# Shaping a minibinder against a carbamoyl phosphate synthase domain

The target is the MGS-like domain of the carbamoyl phosphate synthase large chain from Fusobacterium nucleatum subsp. nucleatum.

Target sequence: IKIKDYGRVLFTIDDKNKEAALNLAKGFSDVGFSILTTEGTGIYFEEYGLKVKKVGKIDNSDYSVLDAIQNGDVDIVINTTTKGKSSEKDGFRIRRKATEYGVICFTSLDTANALLRVIESMSFRVQTL

Starting binder sequence: SEELIFEMIQILDEIVEVLEEPPEEVREDLLEIAKVLAGINDKEALEELSKELKEAKKIVEKEGEKAVKKALKKFKKKAKETKKELN

Modelled complex:
């Protein structure tokens, strides 16, 4: 699976991880990704000045996270959940859909950060040629 | 080659997923592994590393959380040795 420099990355992040996710999202934006979010994540990101496009909640919107995955509108999904919360059920559905449609899905901000570092390294090499 | 590196980072995510909150040492190892992999341009070397990482994942699937730290340290060492040999 190849990731385009101008791809779309969707963040759907539990409350305890939103601060760390914001820093990661800024990094993806800096290398040229468009940032998509669920509503709560997007409100948080916008409060700190990051431009995002919001998608709707699963089962309660015309265009949800699952629709974005199914339609090929996102290249990467970054989803963190808190064990024992209702968001864990949504996380399972998101990961299953991503696998079904071949969309890269991360459940850890640390590994998503590692991916960002690789992308930054490759963008730098292209830029300096 | 980029595709192989991204696939390996996704496998690393699957390995770390068994941990609710990775210790600082694991976090540091993930970043170092990613940097080492990004510096390897040899497709055959990346394919070999990918096979080793898939084997590490199987061990973590069988042994659980207790195997993660050791698996990542072992893979980090192998990746560094592979990169050094290519120079």
């Amino acid at each position: 699976i190849k990731i385009k420099d101008y791809g779309r990355v969707l963040f759907t992040i539990d409350d305890k991880n939103k601060e760390a996710a914001l820093n990661l999202a800024k990094g993806f934006s800096d290398v040229g990704f468009s940032i998509l979010t669920t509503e709560g994540t997007g409100i948080y990101f916008e409060e700190y000045g990051l431009k995002v496009k919001k998608v709707g909640k699963i089962d309660n919107s015309d265009y949800s996270v699952l629709d974005a995955i199914q339609n090929g509108d996102v290249d990467i999904v970054i989803n963190t959940t808190t064990k024992g919360k209702s968001s864990e059920k949504d996380g399972f559905r998101i990961r299953r859909k991503a696998t079904e449609y071949g969309v890269i899905c991360f459940t850890s901000l640390d590994t998503a950060n590692a991916l960002l570092r690789v992308i930054e390294s490759m963008s730098f090499r292209v830029q300096t040629l | 080659s980029e595709e192989l590196i991204f696939e390996m980072i996704q496998i690393l995510d699957e390995i770390v997923e068994v941990l609710e909150e990775p210790p600082e040492e694991v976090r540091e190892d993930l970043l170092e592994i990613a940097k080492v992999l990004a510096g390897i341009n040899d497709k055959e070397a990346l394919e070999e590393l990918s096979k080793e990482l898939k084997e590490a994942k199987k061990i973590v699937e069988k042994e659980g959380e207790k195997a993660v730290k050791k698996a990542l340290k072992k893979f980090k060492k192998k990746a560094k040795e592979t990169k050094k040999e290519l120079n």

All structures and binding outcomes here are computed predictions, not measurements.

## The two binder helices

The first step changes the binder from E to D at position 3 and L to R at position 12, in helix 1, and R to M at position 27, in helix 2. The starting design has no reliable placement on the target, so the old contacts are unknown. How would you describe the impact on binding?

Prediction: negative, most likely. The variant cannot be placed reliably either, so no contacts explain the decline. The starting design remains the parent, the best design so far.

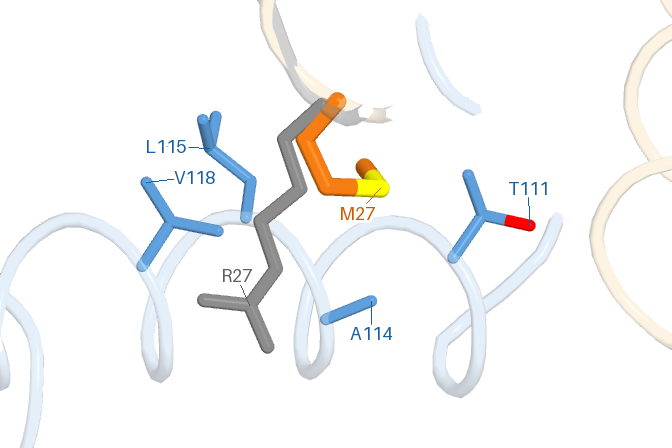
R to M at position 27, with the old binder overlaid on the new pose, showing the old side chain in gray, the new in orange and target T111, A114, L115 and V118 in blue. In every panel, a dashed line is a polar contact in that particular model; only those that persist from model to model count as bonds in the text.

Next comes K to D at position 35, in helix 2, again with no known contacts. Would it be worth keeping?

Prediction: yes, binding improves greatly. The binder now has a defined pose, with D35 lying against target R117 in a salt bridge. Removing a positive charge beside that arginine probably relieves repulsion, and the acid adds attraction. This becomes the parent.

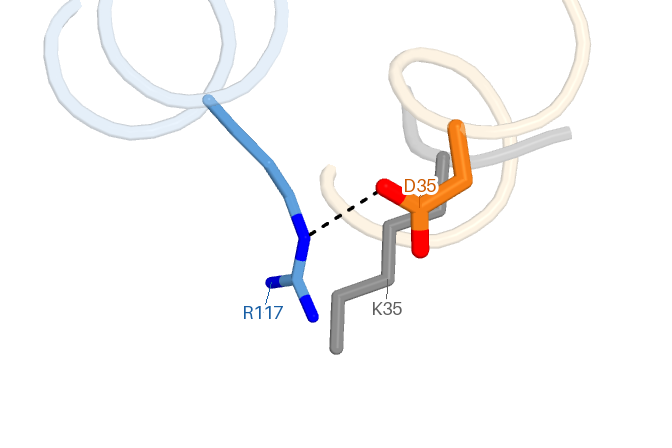
K to D at position 35, with target R117.

## The hydrophobic face of helix 1

Binder F6 rests on target I104, L115 and I119. What's the binding verdict on F to Y at position 6?

Prediction: indifferent, with no real change. Y6 meets the same residues, while binder I9 loses touch with target A114 and binder E20 with target K83. The ring probably does the work, and the hydroxyl adds little. The parent keeps F6.

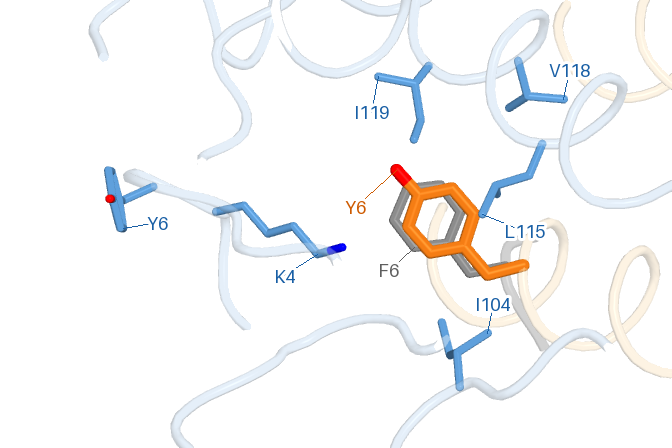
F to Y at position 6, with target residues including I104, L115, V118 and I119.

Binder I9 sits among target F106, A114, L115 and V118. Does I to L at position 9 hurt binding?

Prediction: no, it helps. L9 has the same partners, and only binder E20's contact with target K83 disappears, so the contacts do not explain the gain. Leucine may fit this hollow better or steady the helix. L9 joins the parent.

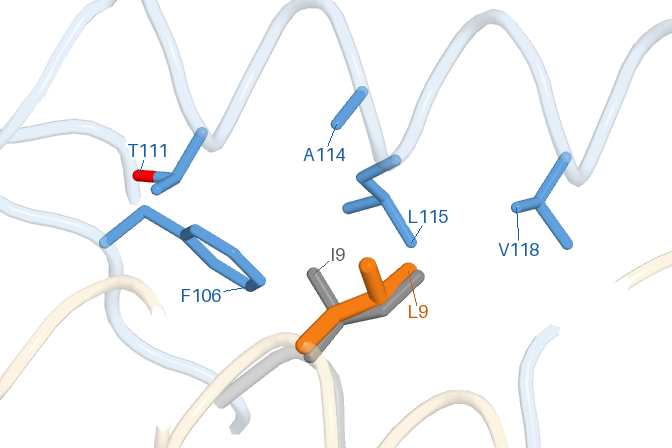
I to L at position 9, with target F106, A114, L115 and V118.

Now try L to Y at position 9, where the leucine touches that same hydrophobic group. Keep, cut, or indifferent?

Prediction: cut; binding worsens. Y9 retains the partners, but the interface shifts. Binder F6 leaves target M122, D35 lies less closely against target R117, L31 trades target N113 for A114, and Q10 reaches target I104. The larger ring may nudge the helices out of place.

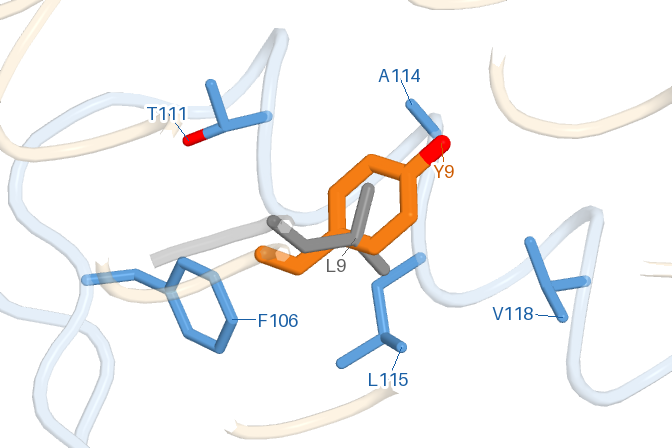
L to Y at position 9, with target F106, A114, L115 and V118.

## Around target T111 and the tip of helix 1

This step pairs L to N at position 30 with D to E at position 35. Binder L30 covers target D110 and T111, and D35 lies against target R117 in a salt bridge. How would you describe the impact?

Prediction: strongly negative, most likely. E35 keeps the salt bridge, and N30 hydrogen-bonds to target T111, but both lose their close packing. Binder D13 loses its bond to T111, and L9 and A38 also lose contacts. The pair is dropped, with neither change yet separable from the other.

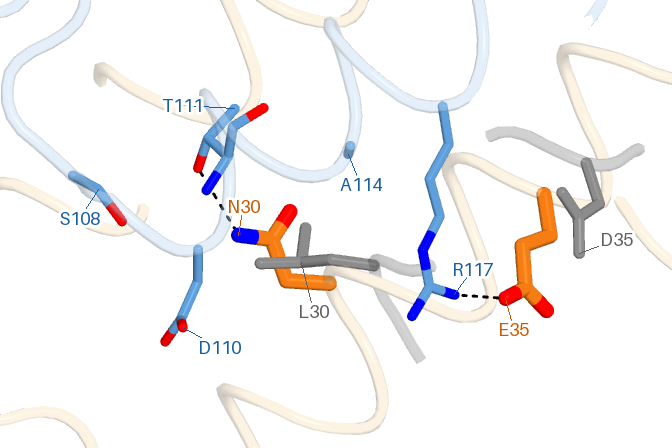
L to N at position 30 and D to E at position 35, with target D110, T111 and R117.

Consider D to Y at position 13 with E to K at position 20. Binder D13 nestles against target F106 and T111, hydrogen-bonding to T107, T111 and the backbone of T107 and S108. Binder E20, in the loop, only brushes target K83. Would these be worth keeping?

Prediction: no, binding declines sharply, and the binder no longer has a dependable pose. Tyrosine is probably too bulky to replace a small acid that accepts these hydrogen bonds, though K20 could contribute by repelling K83.

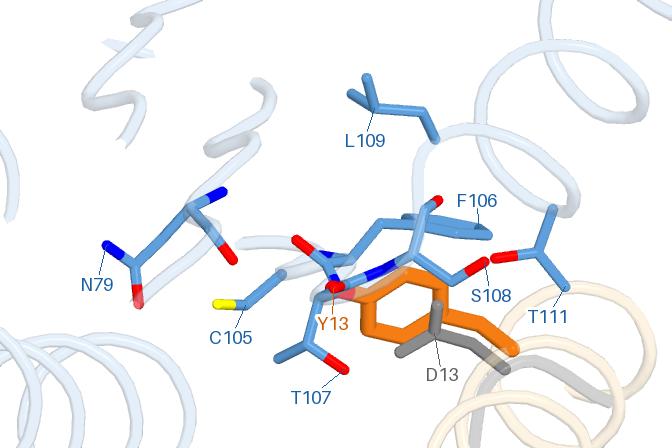
D to Y at position 13, overlaid on the parent's pose, with target F106, T107, S108 and T111.

What's the verdict on L to N at position 30 alone, replacing the leucine over target D110 and T111?

Prediction: very unfavorable, with much weaker binding. N30 again bonds to target T111 while binder D13 loses its own bond there, and L9 and D35 lose some packing. The asparagine probably gives up nonpolar cover and competes with D13. This change is enough for a large loss without E35.

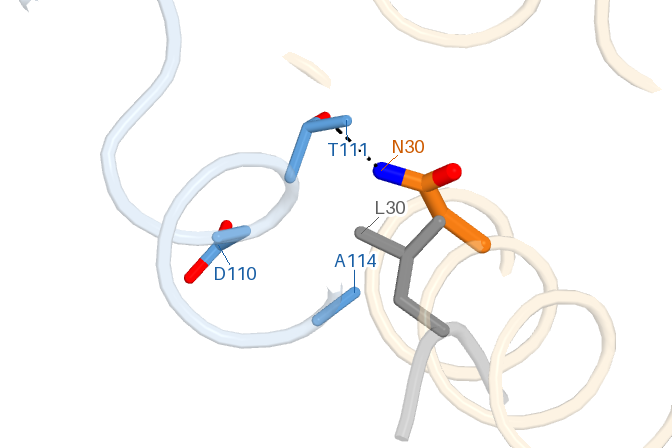
L to N at position 30, with target D110, T111 and A114.

At the tip of helix 1, binder E2 touches target M122 and binder I5 touches target V118. Do E to S at position 2 and I to M at position 5 hurt binding?

Prediction: yes, together they hurt. Both retain their partners, while binder L9 loses target A114 and Q10 gains target I104. These contacts offer no clear explanation, and the parent stays.

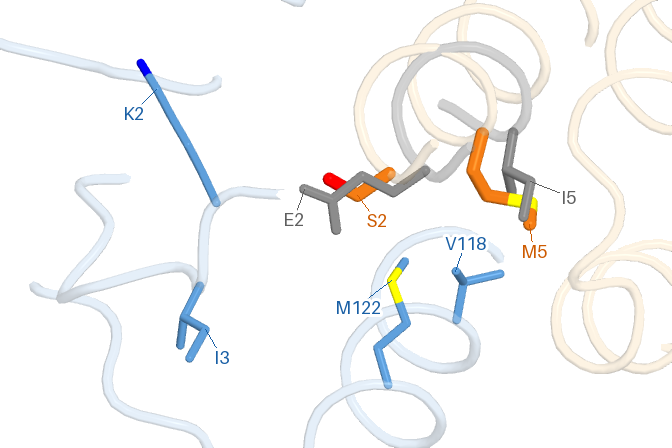
E to S at position 2 and I to M at position 5, with target V118 and M122.

Take E to Q at position 17 with L to I at position 30. Binder E17 grazes target R95 and T107, and L30 lies over target D110 and T111. What's your call?

Prediction: keep; binding improves. Q17 hydrogen-bonds to target T107, I30 preserves the nonpolar cover, and binder L31 gains target A114. The new bond or the isoleucine's fit could be responsible. Both changes enter the parent.

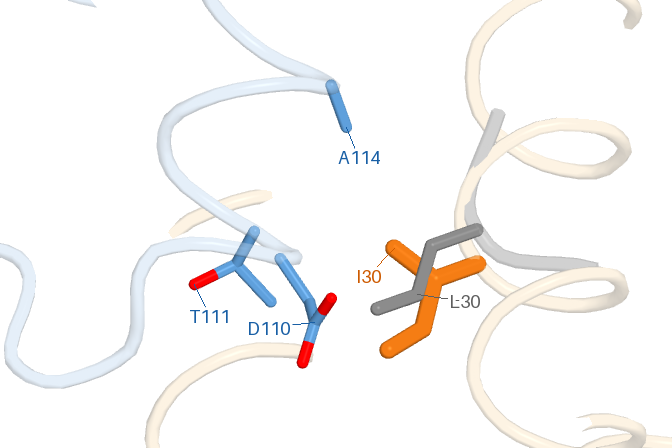
L to I at position 30, with target D110, T111 and A114.

## The loop and the flanking contacts

Binder E20 is barely within reach of target K83, while L31 leans on target A114 and R117. How would you describe the impact of E to D at position 20 with L to E at position 31?

Prediction: negligible, most likely. D20 forms a salt bridge with target K83, and E31 stays against R117 but leaves A114. The effects may cancel, or both may be minor. Neither change is carried forward.

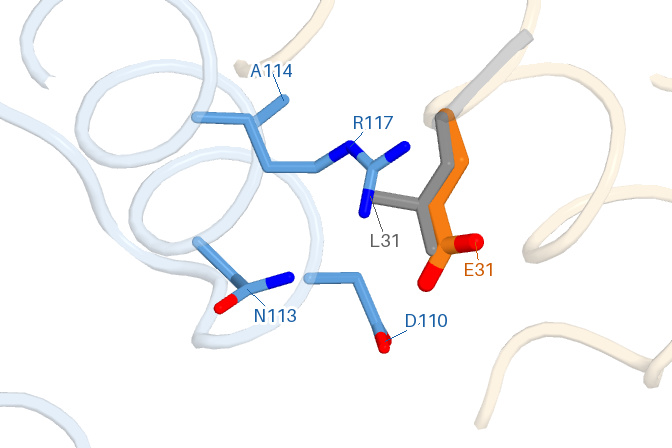
L to E at position 31, with target N113, A114 and R117.

This step combines E to A at position 2, P to L at position 22 and D to Q at position 35. Binder E2 touches target M122, P22 skims target D110, and D35 forms the salt bridge with target R117. Would the set be worth keeping?

Prediction: yes, binding improves, and this becomes the parent. A2 still meets M122, L22 settles against D110, and Q35 has no lasting contact. Binder Q10 gains target I104 as L9 loses A114. No single change can take the credit, but the salt bridge is dispensable here, suggesting that removing K35 mattered in the earlier gain.

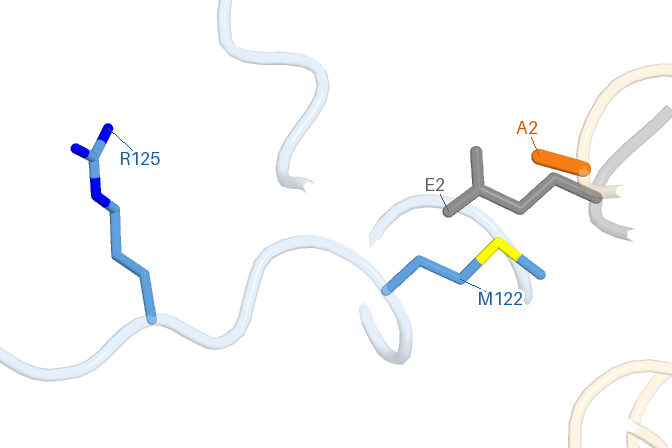
E to A at position 2, with target M122 and R125.

Binder R27 lies along target D110 and forms a salt bridge with it. What's the verdict on R to H at position 27?

Prediction: unfavorable, with weaker binding. H27 still touches D110 and hydrogen-bonds to it, but a shorter, mostly neutral histidine probably cannot match the charge pairing. New contacts from binder E3 to target I1 and binder E20 to target K83 do not compensate.

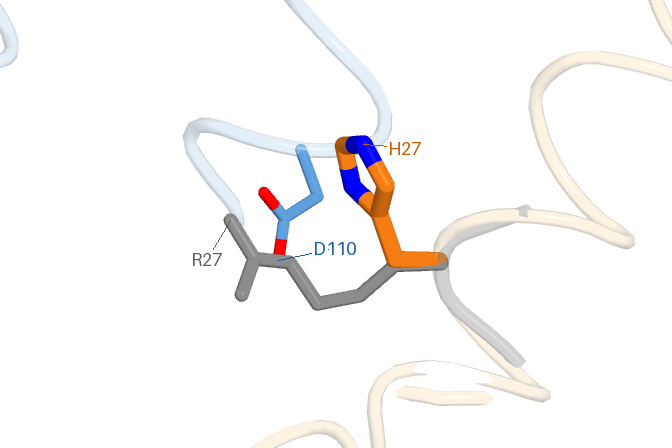
R to H at position 27, with target D110.

## Along the middle of helix 1

Binder F6 contacts target I104, L115, I119 and M122. Binder Q10 touches target I104 and bonds to the C105 backbone, and Q17 bonds to target T107. Do F to Y at position 6, Q to M at position 10 and Q to E at position 17 hurt binding?

Prediction: yes, they hurt. Y6 shifts to target I3, L115, V118 and I119, M10 lies against target I1, I104 and F106, and E17 forms a salt bridge with target R95. Losing the glutamines' hydrogen bonds may outweigh these additions, but the changes cannot be separated.

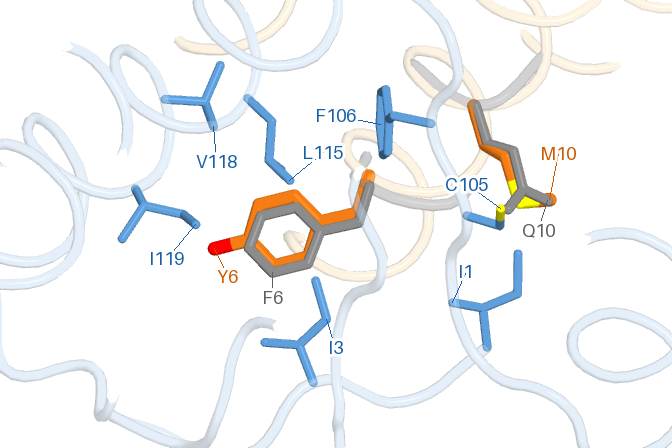
F to Y at position 6 and Q to M at position 10, with target residues including I1, I3, F106 and L115.

Now take Q to P at position 10, L to G at position 12 and D to E at position 13. Binder Q10 bonds to the target C105 backbone, L12 grazes target T111, and D13 holds its network around target T107, S108 and T111. Keep, cut, or indifferent?

Prediction: cut; binding worsens greatly, and no trustworthy pose remains. Proline and glycine both tend to destabilize helices, and glutamate may be too long for the aspartate's site. Any of these could contribute.

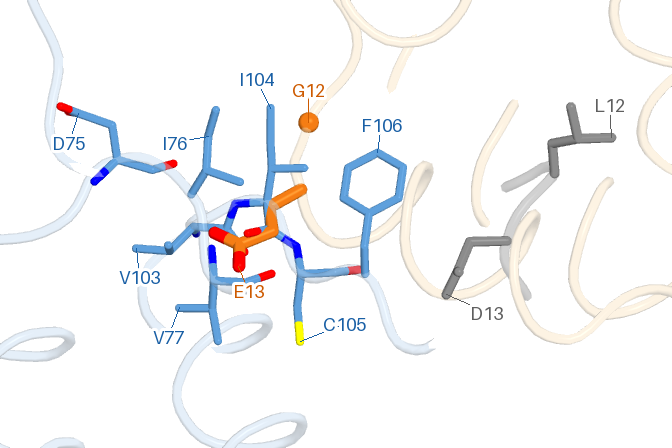
D to E at position 13 and L to G at position 12, overlaid on the parent's pose, with target V103, I104, C105 and F106.

Binder L12 is only just in touch with target T111, while I30 covers target D110 and T111. How would you describe the impact of L to Y at position 12 with I to Q at position 30?

Prediction: strongly negative, most likely. Y12 makes no consistent contact, and Q30 touches and bonds to T111 but leaves D110. The echo of N30 suggests that a polar amide suits this spot poorly, although Y12 may share the blame.

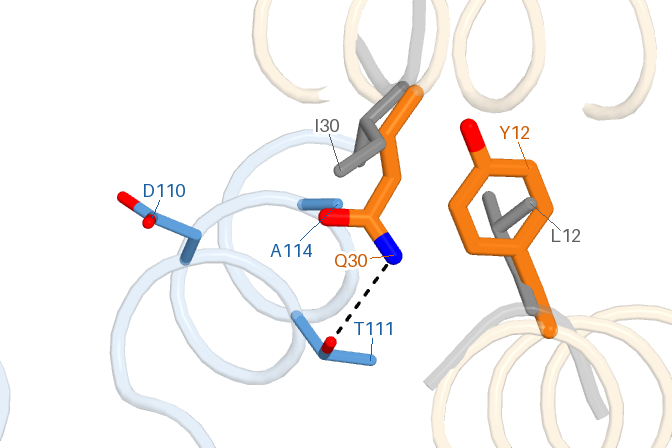
I to Q at position 30 and L to Y at position 12, with target D110, T111 and A114.

Binder Q10 rests on target I104 and bonds to the C105 backbone. Would Q to R at position 10 be worth keeping?

Prediction: not especially; binding barely changes. R10 only brushes target C105 and F106, while binder L9 regains target A114. The backbone bond appears to be expendable, and the parent stays.

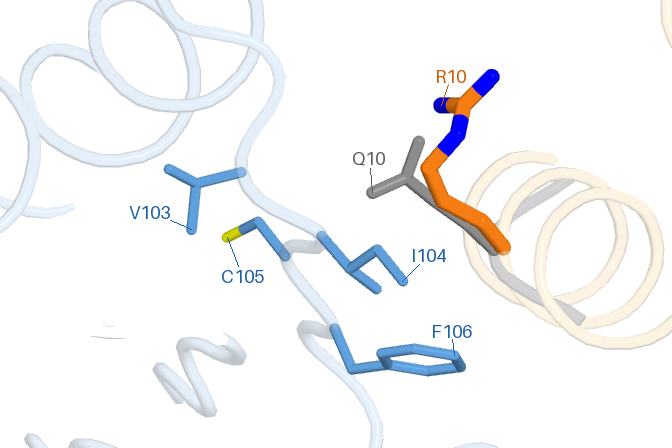
Q to R at position 10, with target I104, C105 and F106.

## The interface as a whole

The best design overall carries A2, L9, Q17, L22, I30 and Q35. It has a confidently modelled interface and is predicted to bind far better than the start.

Final binder sequence: SAELIFEMLQILDEIVQVLEELPEEVREDILEIAQVLAGINDKEALEELSKELKEAKKIVEKEGEKAVKKALKKFKKKAKETKKELN

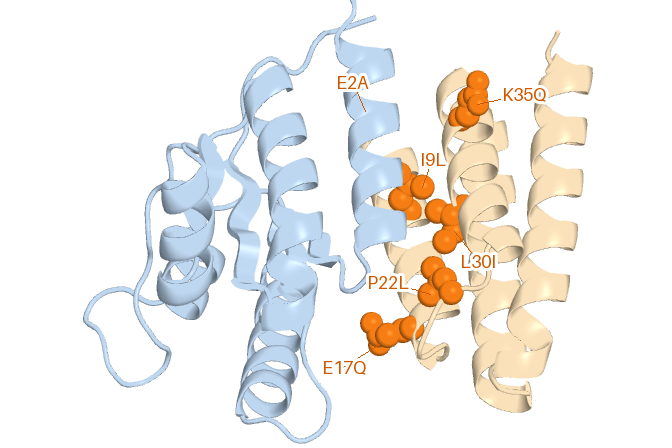
The whole final complex, with the target pale blue, the binder pale orange and the side chains that differ from the start as orange spheres.

The predictions favor a hydrophobic face on helix 1. An aromatic ring at binder position 6 covers target I104, L115 and I119, and leucine at position 9 suits target F106 and L115 better than isoleucine or tyrosine. Further along, they favor polar partners: D13 for target T107, S108 and T111, and Q17 for T107, though neither is tested alone. Position 10 accepts glutamine or arginine.

On helix 2, they favor R27 opposite target D110 and isoleucine or leucine at position 30 over target D110 and T111. Binder L22, L31, A34 and A38 extend the nonpolar contact across target D110, A114 and V118.

The predictions argue against a polar amide at position 30, histidine at 27 and lysine at 35 beside target R117. Replacing D13 or putting helix breakers near it also looks risky. An extra hydrogen bond or salt bridge is no guarantee of better predicted binding, especially when it costs nonpolar packing.